Researcher: The target is a putative M15 peptidase from a prokaryotic dsDNA virus. Its site combines a helix, nearby strands and their flanking loops, and the binder is a helical miniprotein of 63 residues.

Target sequence: MMKYFDYSEFDQKGLKGSGKEFMNPDFLKLCDMLRERFGKPLKVNSGYRSEEYNKKIGGVSNSSHIKGLAADFAISSSADRWKFIKCCFELGITRIGIGNSFIHIDIDTDKTGKLIWDYYGSANKSKKK

Starting binder: SAEEEAEKGIKELENYSDENQRVLLKSLRRELKTFGFKTPEEREIYETNSRLVKWLEKRLEKR

Predicted structure:
């Protein structure tokens, strides 16, 4: 049971209960700990995605969101992005994608373990992907 | 302090590739251009990020 999030915040849009059913429990615990260390509310822009939904929104075929191992959090330009990233490092979250208004994190061990990337110029993720 | 806060993540950040560090540098520069600091906390954030940007700039210019 999370202290700072409801499971439904990680639902795929239009698929009630999918966050509770499909998100990895250890990852959700890390998200809860991340929120606590960060000290400010974190809005979940994206959590679980089915393969079909992920393809529909242009996500990569091996998206960690499909595995329930990823989340995108709304981080505005006024937010302390470095503090958020430091909190990730402290918790062993080492895969971080930086968007203009959000940050993606995941703990997908099938992928390169330490990676920082951005979404600024590519047709990669978030909504469009 | 701002120096101490900037340094806390640097050890882990040093384990990332230069390309990844350039991604972070780009993000921090973008954020600082529009950062408002009306409170002491915001000023500390600004100072911390500015020191990290300087550290990254100096490190990456040699690489």
């Amino acid at each position: 049971m999370m202290k700072y999030f409801d499971y439904s915040e990680f639902d795929q849009k239009g698929l009630k209960g999918s966050g509770k059913e499909f998100m990895n429990p250890d990852f959700l615990k890390l998200c809860d700990m991340l929120r606590e260390r960060f000290g400010k509310p974190l809005k979940v822009n994206s959590g679980y995605r089915s393969e079909e939904y992920n393809k529909k929104i242009g996500g990569v075929s091996n998206s960690s969101h499909i595995k329930g191992l990823a989340a995108d959090f709304a981080i505005s330009s006024s937010a302390d992005r470095w503090k958020f990233i430091k909190c990730c490092f402290e918790l062993g979250i080492t895969r971080i994608g930086i968007g203009n208004s959000f940050i993606h994190i995941d703990i997908d061990t099938d992928k390169t373990g330490k990676l920082i990337w951005d979404y600024y110029g590519s047709a990669n993720k978030s909504k469009k992907k | 302090s701002a120096e101490e806060e900037a340094e806390k993540g640097i050890k882990e950040l040093e384990n990332y590739s230069d390309e990844n560090q350039r991604v972070l540098l780009k993000s921090l520069r973008r954020e600082l251009k529009t950062f408002g600091f009306k409170t002491p906390e915001e000023r500390e954030i600004y100072e911390t990020n500015s020191r990290l940007v300087k550290w990254l700039e100096k490190r990456l210019e040699k690489r």

How do the two meet?

Modeller: Every structure and every effect on binding here is a computed prediction, not a measurement. The binder's first helix and the following loop lie against target Lys86, Phe89 and Lys114. Its second helix runs along the target strand from Leu115 to Asp118 and reaches Arg81, while its third meets target Asp80 and Trp82.

Researcher: Each binder mutant is compared with the incumbent, the best design so far. What happens with Asn20 to Phe, Thr34 to His and Ile45 to Lys?

Modeller: Predicted binding is much weaker, and no reliable pose emerges. Asn20, in the binder's second helix, originally hydrogen-bonds to the backbone of target Ile116, which a phenyl ring cannot do. That is a plausible cause, though the other mutations also alter positions near target Ser77 and Asp80.

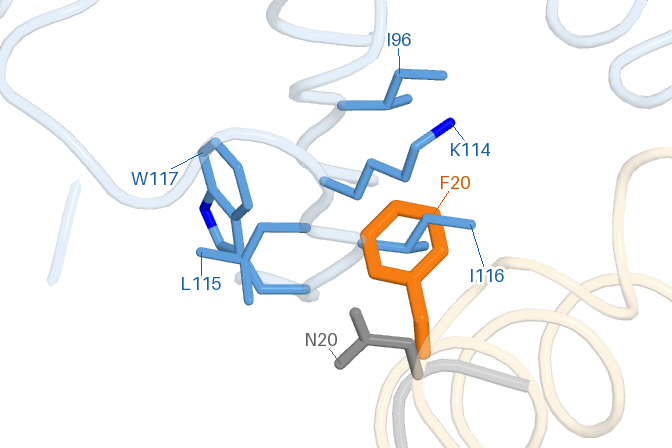
Asn20 to Phe, laid onto the earlier pose near target Leu115 and Ile116, with the old side chain gray, the new one orange and target residues blue. Here and below, any dashes link polar atoms that lie close in one sampled model; the text follows the consensus of the predictions, so the two can differ.

Researcher: What about Glu5 to Tyr, Glu31 to Asp and Ile45 to Ala?

Modeller: The modelled interface improves, making this the incumbent. Where Glu31 simply rests against target Ser77 and Arg81, Asp31 forms a salt bridge with Arg81 and a backbone hydrogen bond to Ser78. Position 45 moves its contact from target Asp80 to Ala79, and Tyr5 gives up the salt bridge to target Lys86. Binder Thr34 and Phe35 also gain contacts, so shorter side chains may let this end settle closer, but no mutation is isolated.

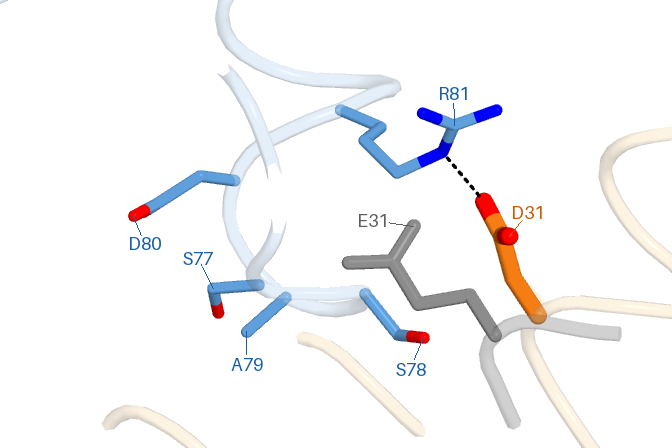
Glu31 to Asp beside target Ser78 and Arg81.

Researcher: And Glu12 to Arg, Tyr16 to Gln and Thr48 to Val?

Modeller: The calculation strongly disfavors them and cannot place the binder with confidence. In the incumbent, Glu12 pairs with target Lys114, and loop residue Tyr16 lies among target Phe89, Leu115 and Ile116. Reversing the charge and removing the ring probably matter more than changing Thr48, which only grazes target Trp82.

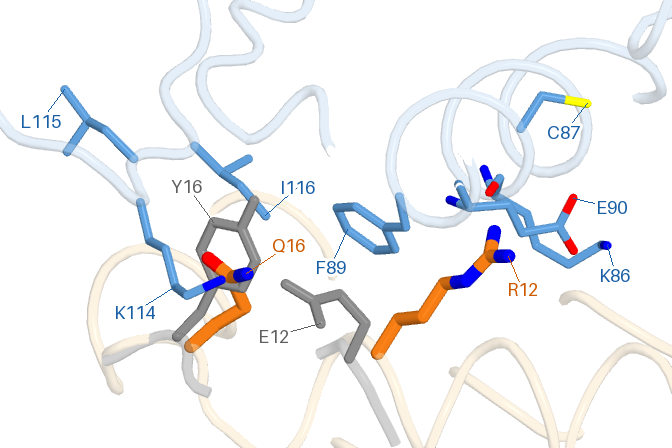
Tyr16 to Gln and Glu12 to Arg, overlaid on the earlier pose near target Phe89 and Lys114.

Researcher: How do Asn20 to Asp, Val23 to Asn and Phe37 to Tyr fare?

Modeller: They are predicted to be very damaging, leaving the pose uncertain. Aspartate lacks the amide hydrogens that Asn20 can offer the target backbone, and Asn23 puts a polar group where valine covers target Ile116 and Trp117. Either could be responsible. Binder Phe37 has no consistent contact to lose.

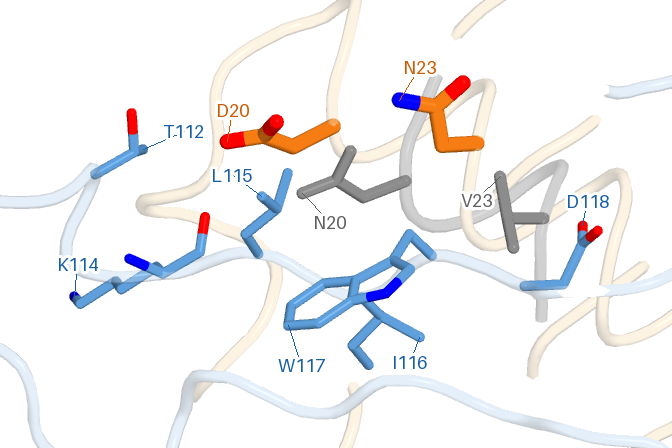
Asn20 to Asp and Val23 to Asn along target Leu115, Ile116 and Trp117.

Researcher: What of Val23 to Phe, Ser27 to Val and Thr34 to Ser, all in the second helix?

Modeller: The modelled interface deteriorates sharply. Phe23 keeps target Trp117 but loses Ile116 and Asp118, suggesting that the ring is too large. Val27 still touches target Ile98 and Tyr120 but cannot make serine's hydrogen bonds to Arg81 and Tyr120. Ser34 preserves the bond to target Ser78, so it seems the least likely cause.

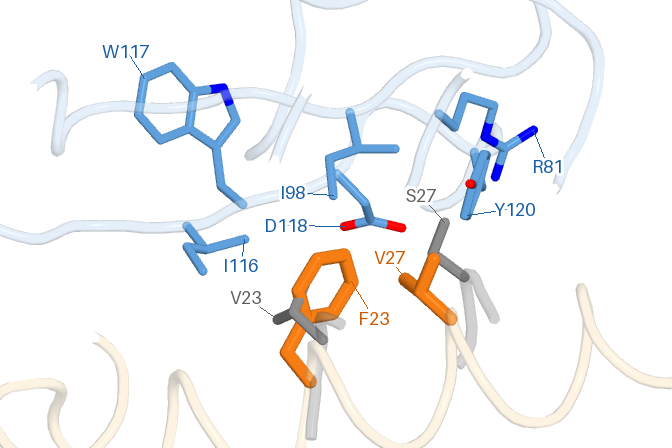
Ser27 to Val and Val23 to Phe near target Ile98, Trp117 and Tyr120.

Researcher: Suppose we take Tyr5 to Glu, Leu24 to Ile and Glu42 to Phe.

Modeller: Predicted binding is far weaker, with no dependable pose. Binder Leu24 rests on target Trp82, and isoleucine's branch near the backbone may spoil that fit. Phe42 adds bulk where glutamate just brushes target Ala79, and Glu5 restores the starting residue beside target Lys86. The contacts do not single out a cause.

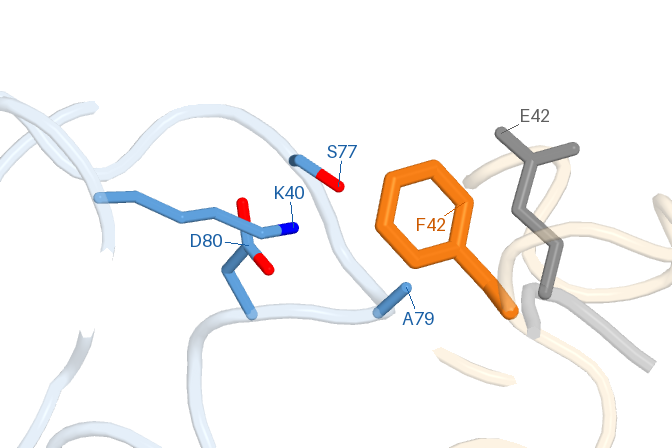
Glu42 to Phe, overlaid on the earlier pose near target Ala79 and Asp80.

Researcher: What comes of Tyr5 to Trp, Val23 to Tyr and Ala45 to Phe?

Modeller: This mutant is heavily disfavored by the calculation, and its placement is unresolved. All three side chains grow where the incumbent already touches the target, at Lys86, around Trp117 and at Ala79 respectively. Crowding is a reasonable inference.

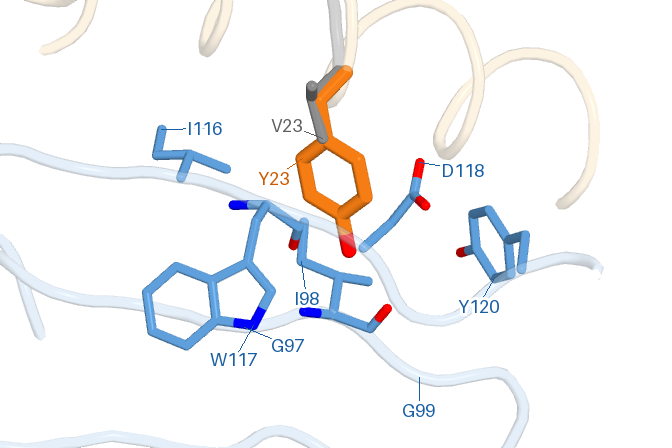
Val23 to Tyr, overlaid on the earlier pose near target Ile98, Ile116 and Trp117.

Researcher: And Tyr5 to Glu with Phe35 to Leu and Glu42 to Gln?

Modeller: Predicted binding is stronger, and all three carry forward into a new incumbent. Glu5 regains its salt bridge with target Lys86. Leu35, in a loop, covers target Ser78 and Ala79 as phenylalanine does, while Gln42 makes no lasting contact. Elsewhere, binder Leu13 gains target Phe89 and binder Glu12 loses its bridge to Lys114. The restored charge pair may help, but the credit belongs to the set.

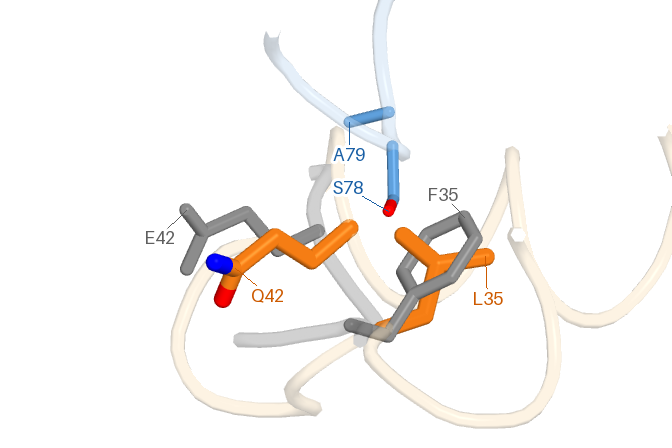
Phe35 to Leu and Glu42 to Gln with target Ser78 and Ala79.

Researcher: How about Val23 to Ile, Leu28 to Met and Asp31 to Phe?

Modeller: The modelled interface deteriorates greatly, and the binder shifts. Phe31 lies against target Arg81 and Ile98 but cannot replace aspartate's salt bridge, a likely cost. Ile23 loses touch with target Ile116 in this pose, and Met28 remains peripheral.

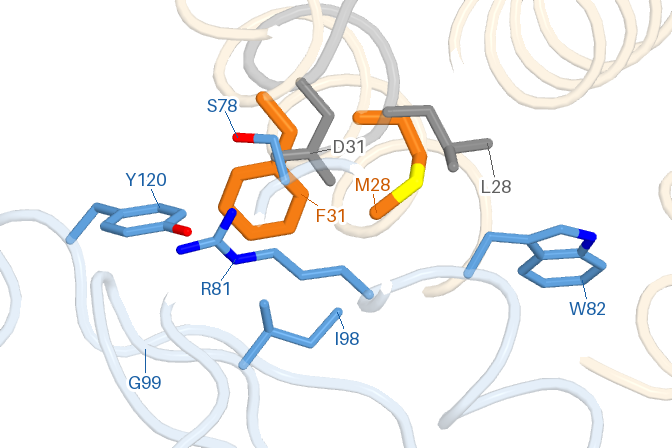
Asp31 to Phe and Leu28 to Met near target Arg81, Trp82 and Ile98.

Researcher: What do Asn15 to Glu, Asn20 to Ser and Val23 to Ile do?

Modeller: They are predicted to be tolerated, with no clear gain, so the incumbent stays. Ser20 loses target Leu115 but keeps the hydrogen bond to the Ile116 backbone, suggesting that a small donor suffices. Glu15 still meets target Lys114. Ile23 retains all of valine's partners here, so it is unlikely to explain the previous result alone.

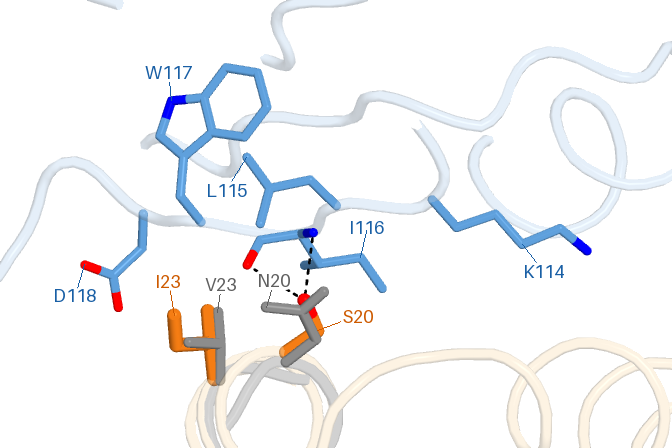
Val23 to Ile and Asn20 to Ser beside target Ile116 and Trp117.

Researcher: And Lys8 to Leu, Asp31 to Met and Ala45 to Lys?

Modeller: Predicted binding is much weaker, and the pose moves. Met31 touches target Arg81 but forfeits both the salt bridge and the hydrogen bond to Ser78. Lys45 reaches target Asp80 yet brings its positive charge near target Lys40. Both changes could contribute, whereas Leu8 stays off the interface.

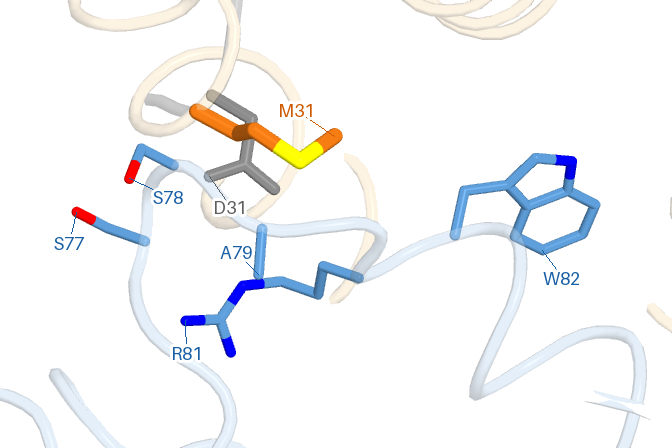
Asp31 to Met near target Ser78 and Arg81.

Researcher: What follows from Lys8 to Gln, Leu35 to Phe and Leu52 to Ile?

Modeller: Predicted binding is about the same, and none is kept. Gln8 adds a hydrogen bond to target Lys86, Phe35 covers the same target loop as leucine, and Ile52 stays against target Trp82. These two hydrophobic positions seem to allow some variation in shape.

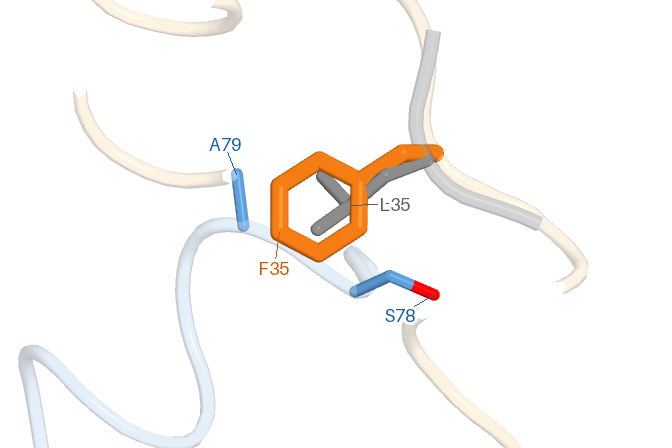
Leu35 to Phe beside target Ser78 and Ala79.

Researcher: What about Glu5 to Val, Val23 to Thr and Ala45 to Phe?

Modeller: The calculation strongly disfavors this mutant and finds no trustworthy pose. Valine cannot pair with the charge of target Lys86, threonine brings a hydroxyl to the nonpolar contact with target Ile116, and phenylalanine may crowd target Ala79. Their effects cannot be separated.

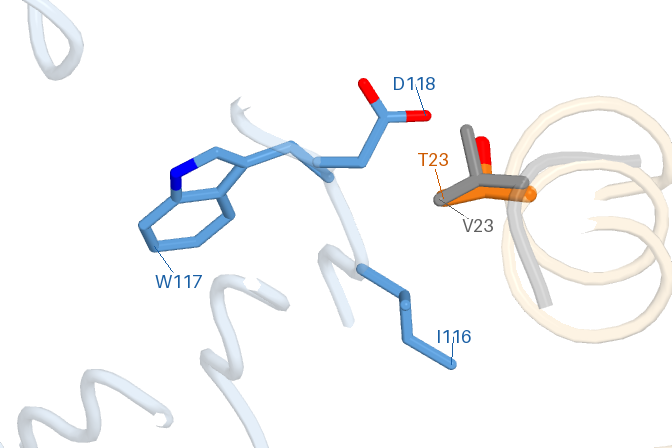
Val23 to Thr with target Ile116, Trp117 and Asp118.

Researcher: And Leu13 to Met, Ser27 to Lys and Arg30 to Ser?

Modeller: They are predicted to be severely damaging, with the binder's position left in doubt. Ser27 sits against target Ile98 and Tyr120, where lysine may not fit. Ser30 is probably too short to reproduce arginine's hydrogen bond to target Asn100, and Met13 alters a side chain facing target Phe89.

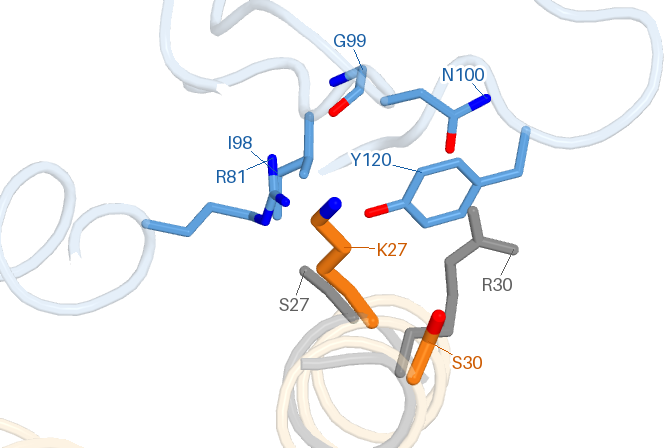
Ser27 to Lys and Arg30 to Ser, overlaid on the earlier pose near target Ile98, Asn100 and Tyr120.

Researcher: How do Lys8 to Glu, Ser27 to Arg and Glu41 to Arg compare?

Modeller: Predicted binding is far weaker, and no convincing complex forms. Of the replaced residues, only Ser27 consistently touches the target, so suspicion falls there. A long cation would replace its hydroxyl close to target Arg81, plausibly adding repulsion to crowding.

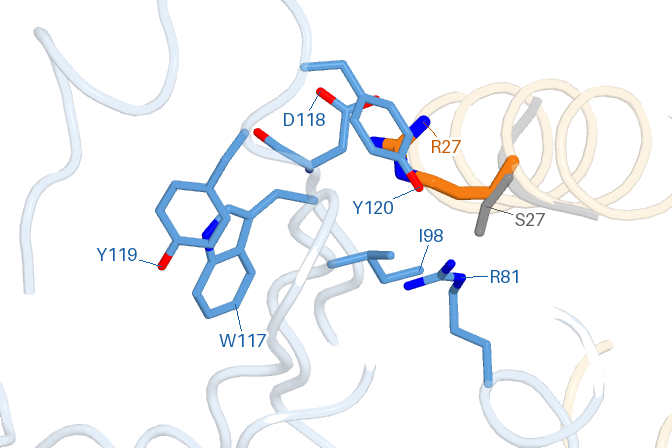
Ser27 to Arg, overlaid on the earlier pose near target Arg81, Ile98 and Tyr120.

Researcher: What of Leu28 to Gly, Ala45 to Val and Thr48 to Val?

Modeller: The modelled interface holds roughly level, and the incumbent remains. In the third helix, Val45 keeps alanine's contact with target Ala79, and Val48 skims target Trp82 as threonine does. Gly28 loses only a glancing contact with that tryptophan, which may be why removing a whole side chain costs little.

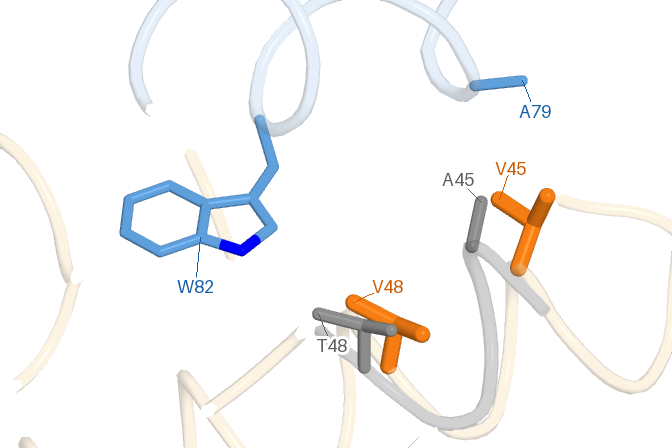
Ala45 to Val and Thr48 to Val near target Ala79 and Trp82.

Researcher: And Glu12 to Ala, Tyr16 to Met and Leu35 to Tyr?

Modeller: The modelled interface deteriorates badly. Met16 retains target Phe89 and Ile116 but loses Lys114, Leu115 and tyrosine's hydrogen bond to the Thr94 backbone. Ala12 hardly reaches target Phe89, and binder Glu5 loses its salt bridge. Tyr35 gains a hydrogen bond to the backbone of target Ser76, apparently too little to offset the losses around the binder's first helix.

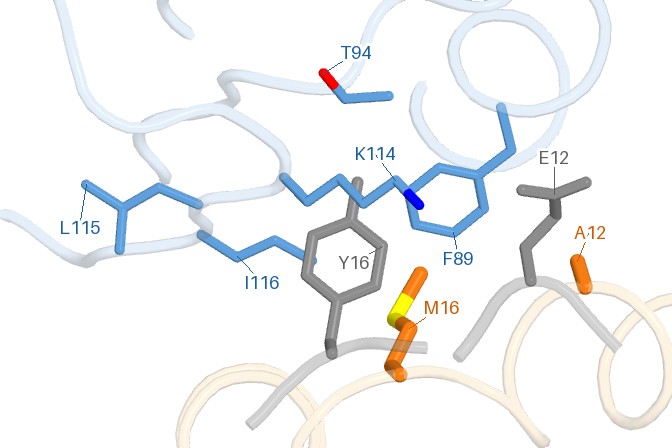
Tyr16 to Met and Glu12 to Ala near target Phe89, Thr94 and Lys114.

Researcher: What happens with Glu12 to Asp, Asn15 to Phe and Asp31 to Tyr?

Modeller: Predicted binding is much weaker, without a settled pose. Tyr31 removes the carboxylate that pairs with target Arg81, echoing the phenylalanine and methionine mutants. The shorter Asp12 by target Phe89 and the bulkier Phe15 by target Lys114 may also contribute.

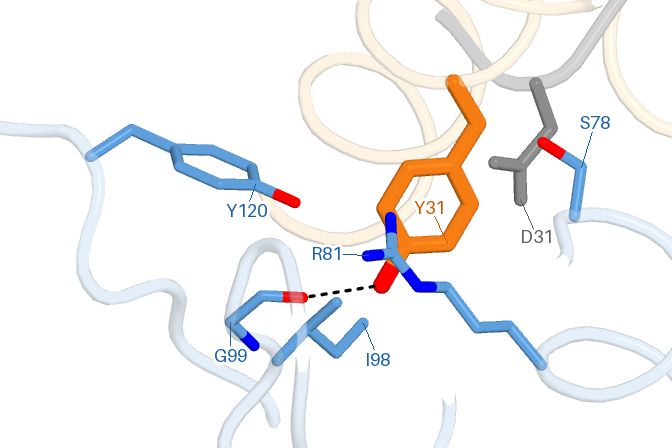
Asp31 to Tyr with target Ser78, Arg81 and Ile98.

Researcher: And Asn15 to Gln, Tyr16 to His and Leu35 to Trp?

Modeller: The calculation disfavors them, though less severely. His16 keeps target Phe89, Lys114 and Ile116 but misses Leu115 and the Thr94 backbone, so a smaller ring seems only a partial substitute. Gln15 loosens from target Lys114. Trp35 holds leucine's contacts, but neighbouring Thr34 loses its hydrogen bond to target Ser78.

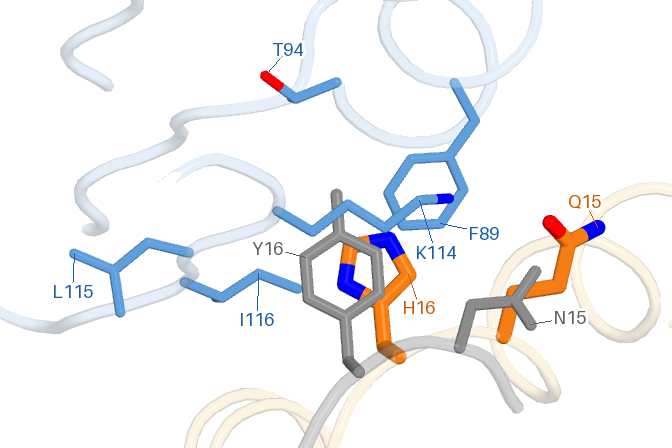
Tyr16 to His and Asn15 to Gln near target Phe89, Thr94 and Lys114.

Researcher: Which design is best overall?

Modeller: The incumbent, which carries Glu31 to Asp, Phe35 to Leu, Glu42 to Gln and Ile45 to Ala, with Glu5 restored. Its predicted binding is far stronger than the starting design's, and its interface is modelled with confidence.

Final binder: SAEEEAEKGIKELENYSDENQRVLLKSLRRDLKTLGFKTPEQREAYETNSRLVKWLEKRLEKR

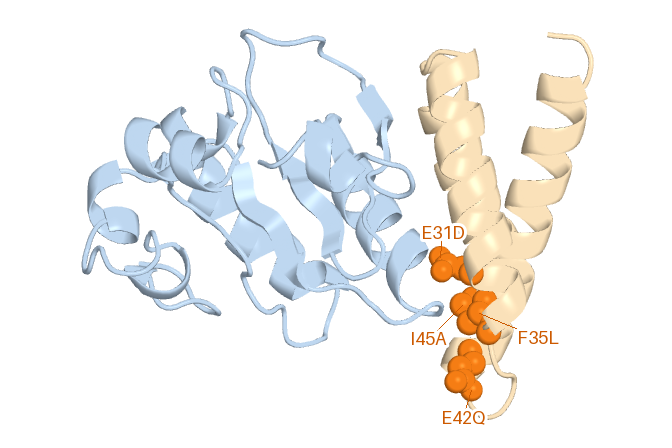
The whole final complex, with the target pale blue, the binder pale orange and side chains that differ from the start as orange spheres.

Researcher: So what does this target want from a binder?

Modeller: Since the mutations come in groups, preferences at single positions are inferences. The predictions favor tyrosine at binder position 16, with its ring against target Phe89 and a hydrogen bond to the Thr94 backbone. Along the second helix, they favor a small donor such as asparagine or serine at 20, valine or isoleucine at 23 over the target strand, serine at 27 beside target Tyr120, and aspartate at 31 paired with target Arg81.

Around these, leucine or phenylalanine suits binder position 35, alanine or valine suits 45, and leucine or isoleucine suits 52. The best design also keeps Glu5, Leu24 and Arg30 against target Lys86, Trp82 and Asn100 respectively. The predictions argue against aromatic or polar residues at 23, long cations at 27, large side chains at 45, and giving up the tyrosine at 16, the donor at 20 or the negative charge at 31.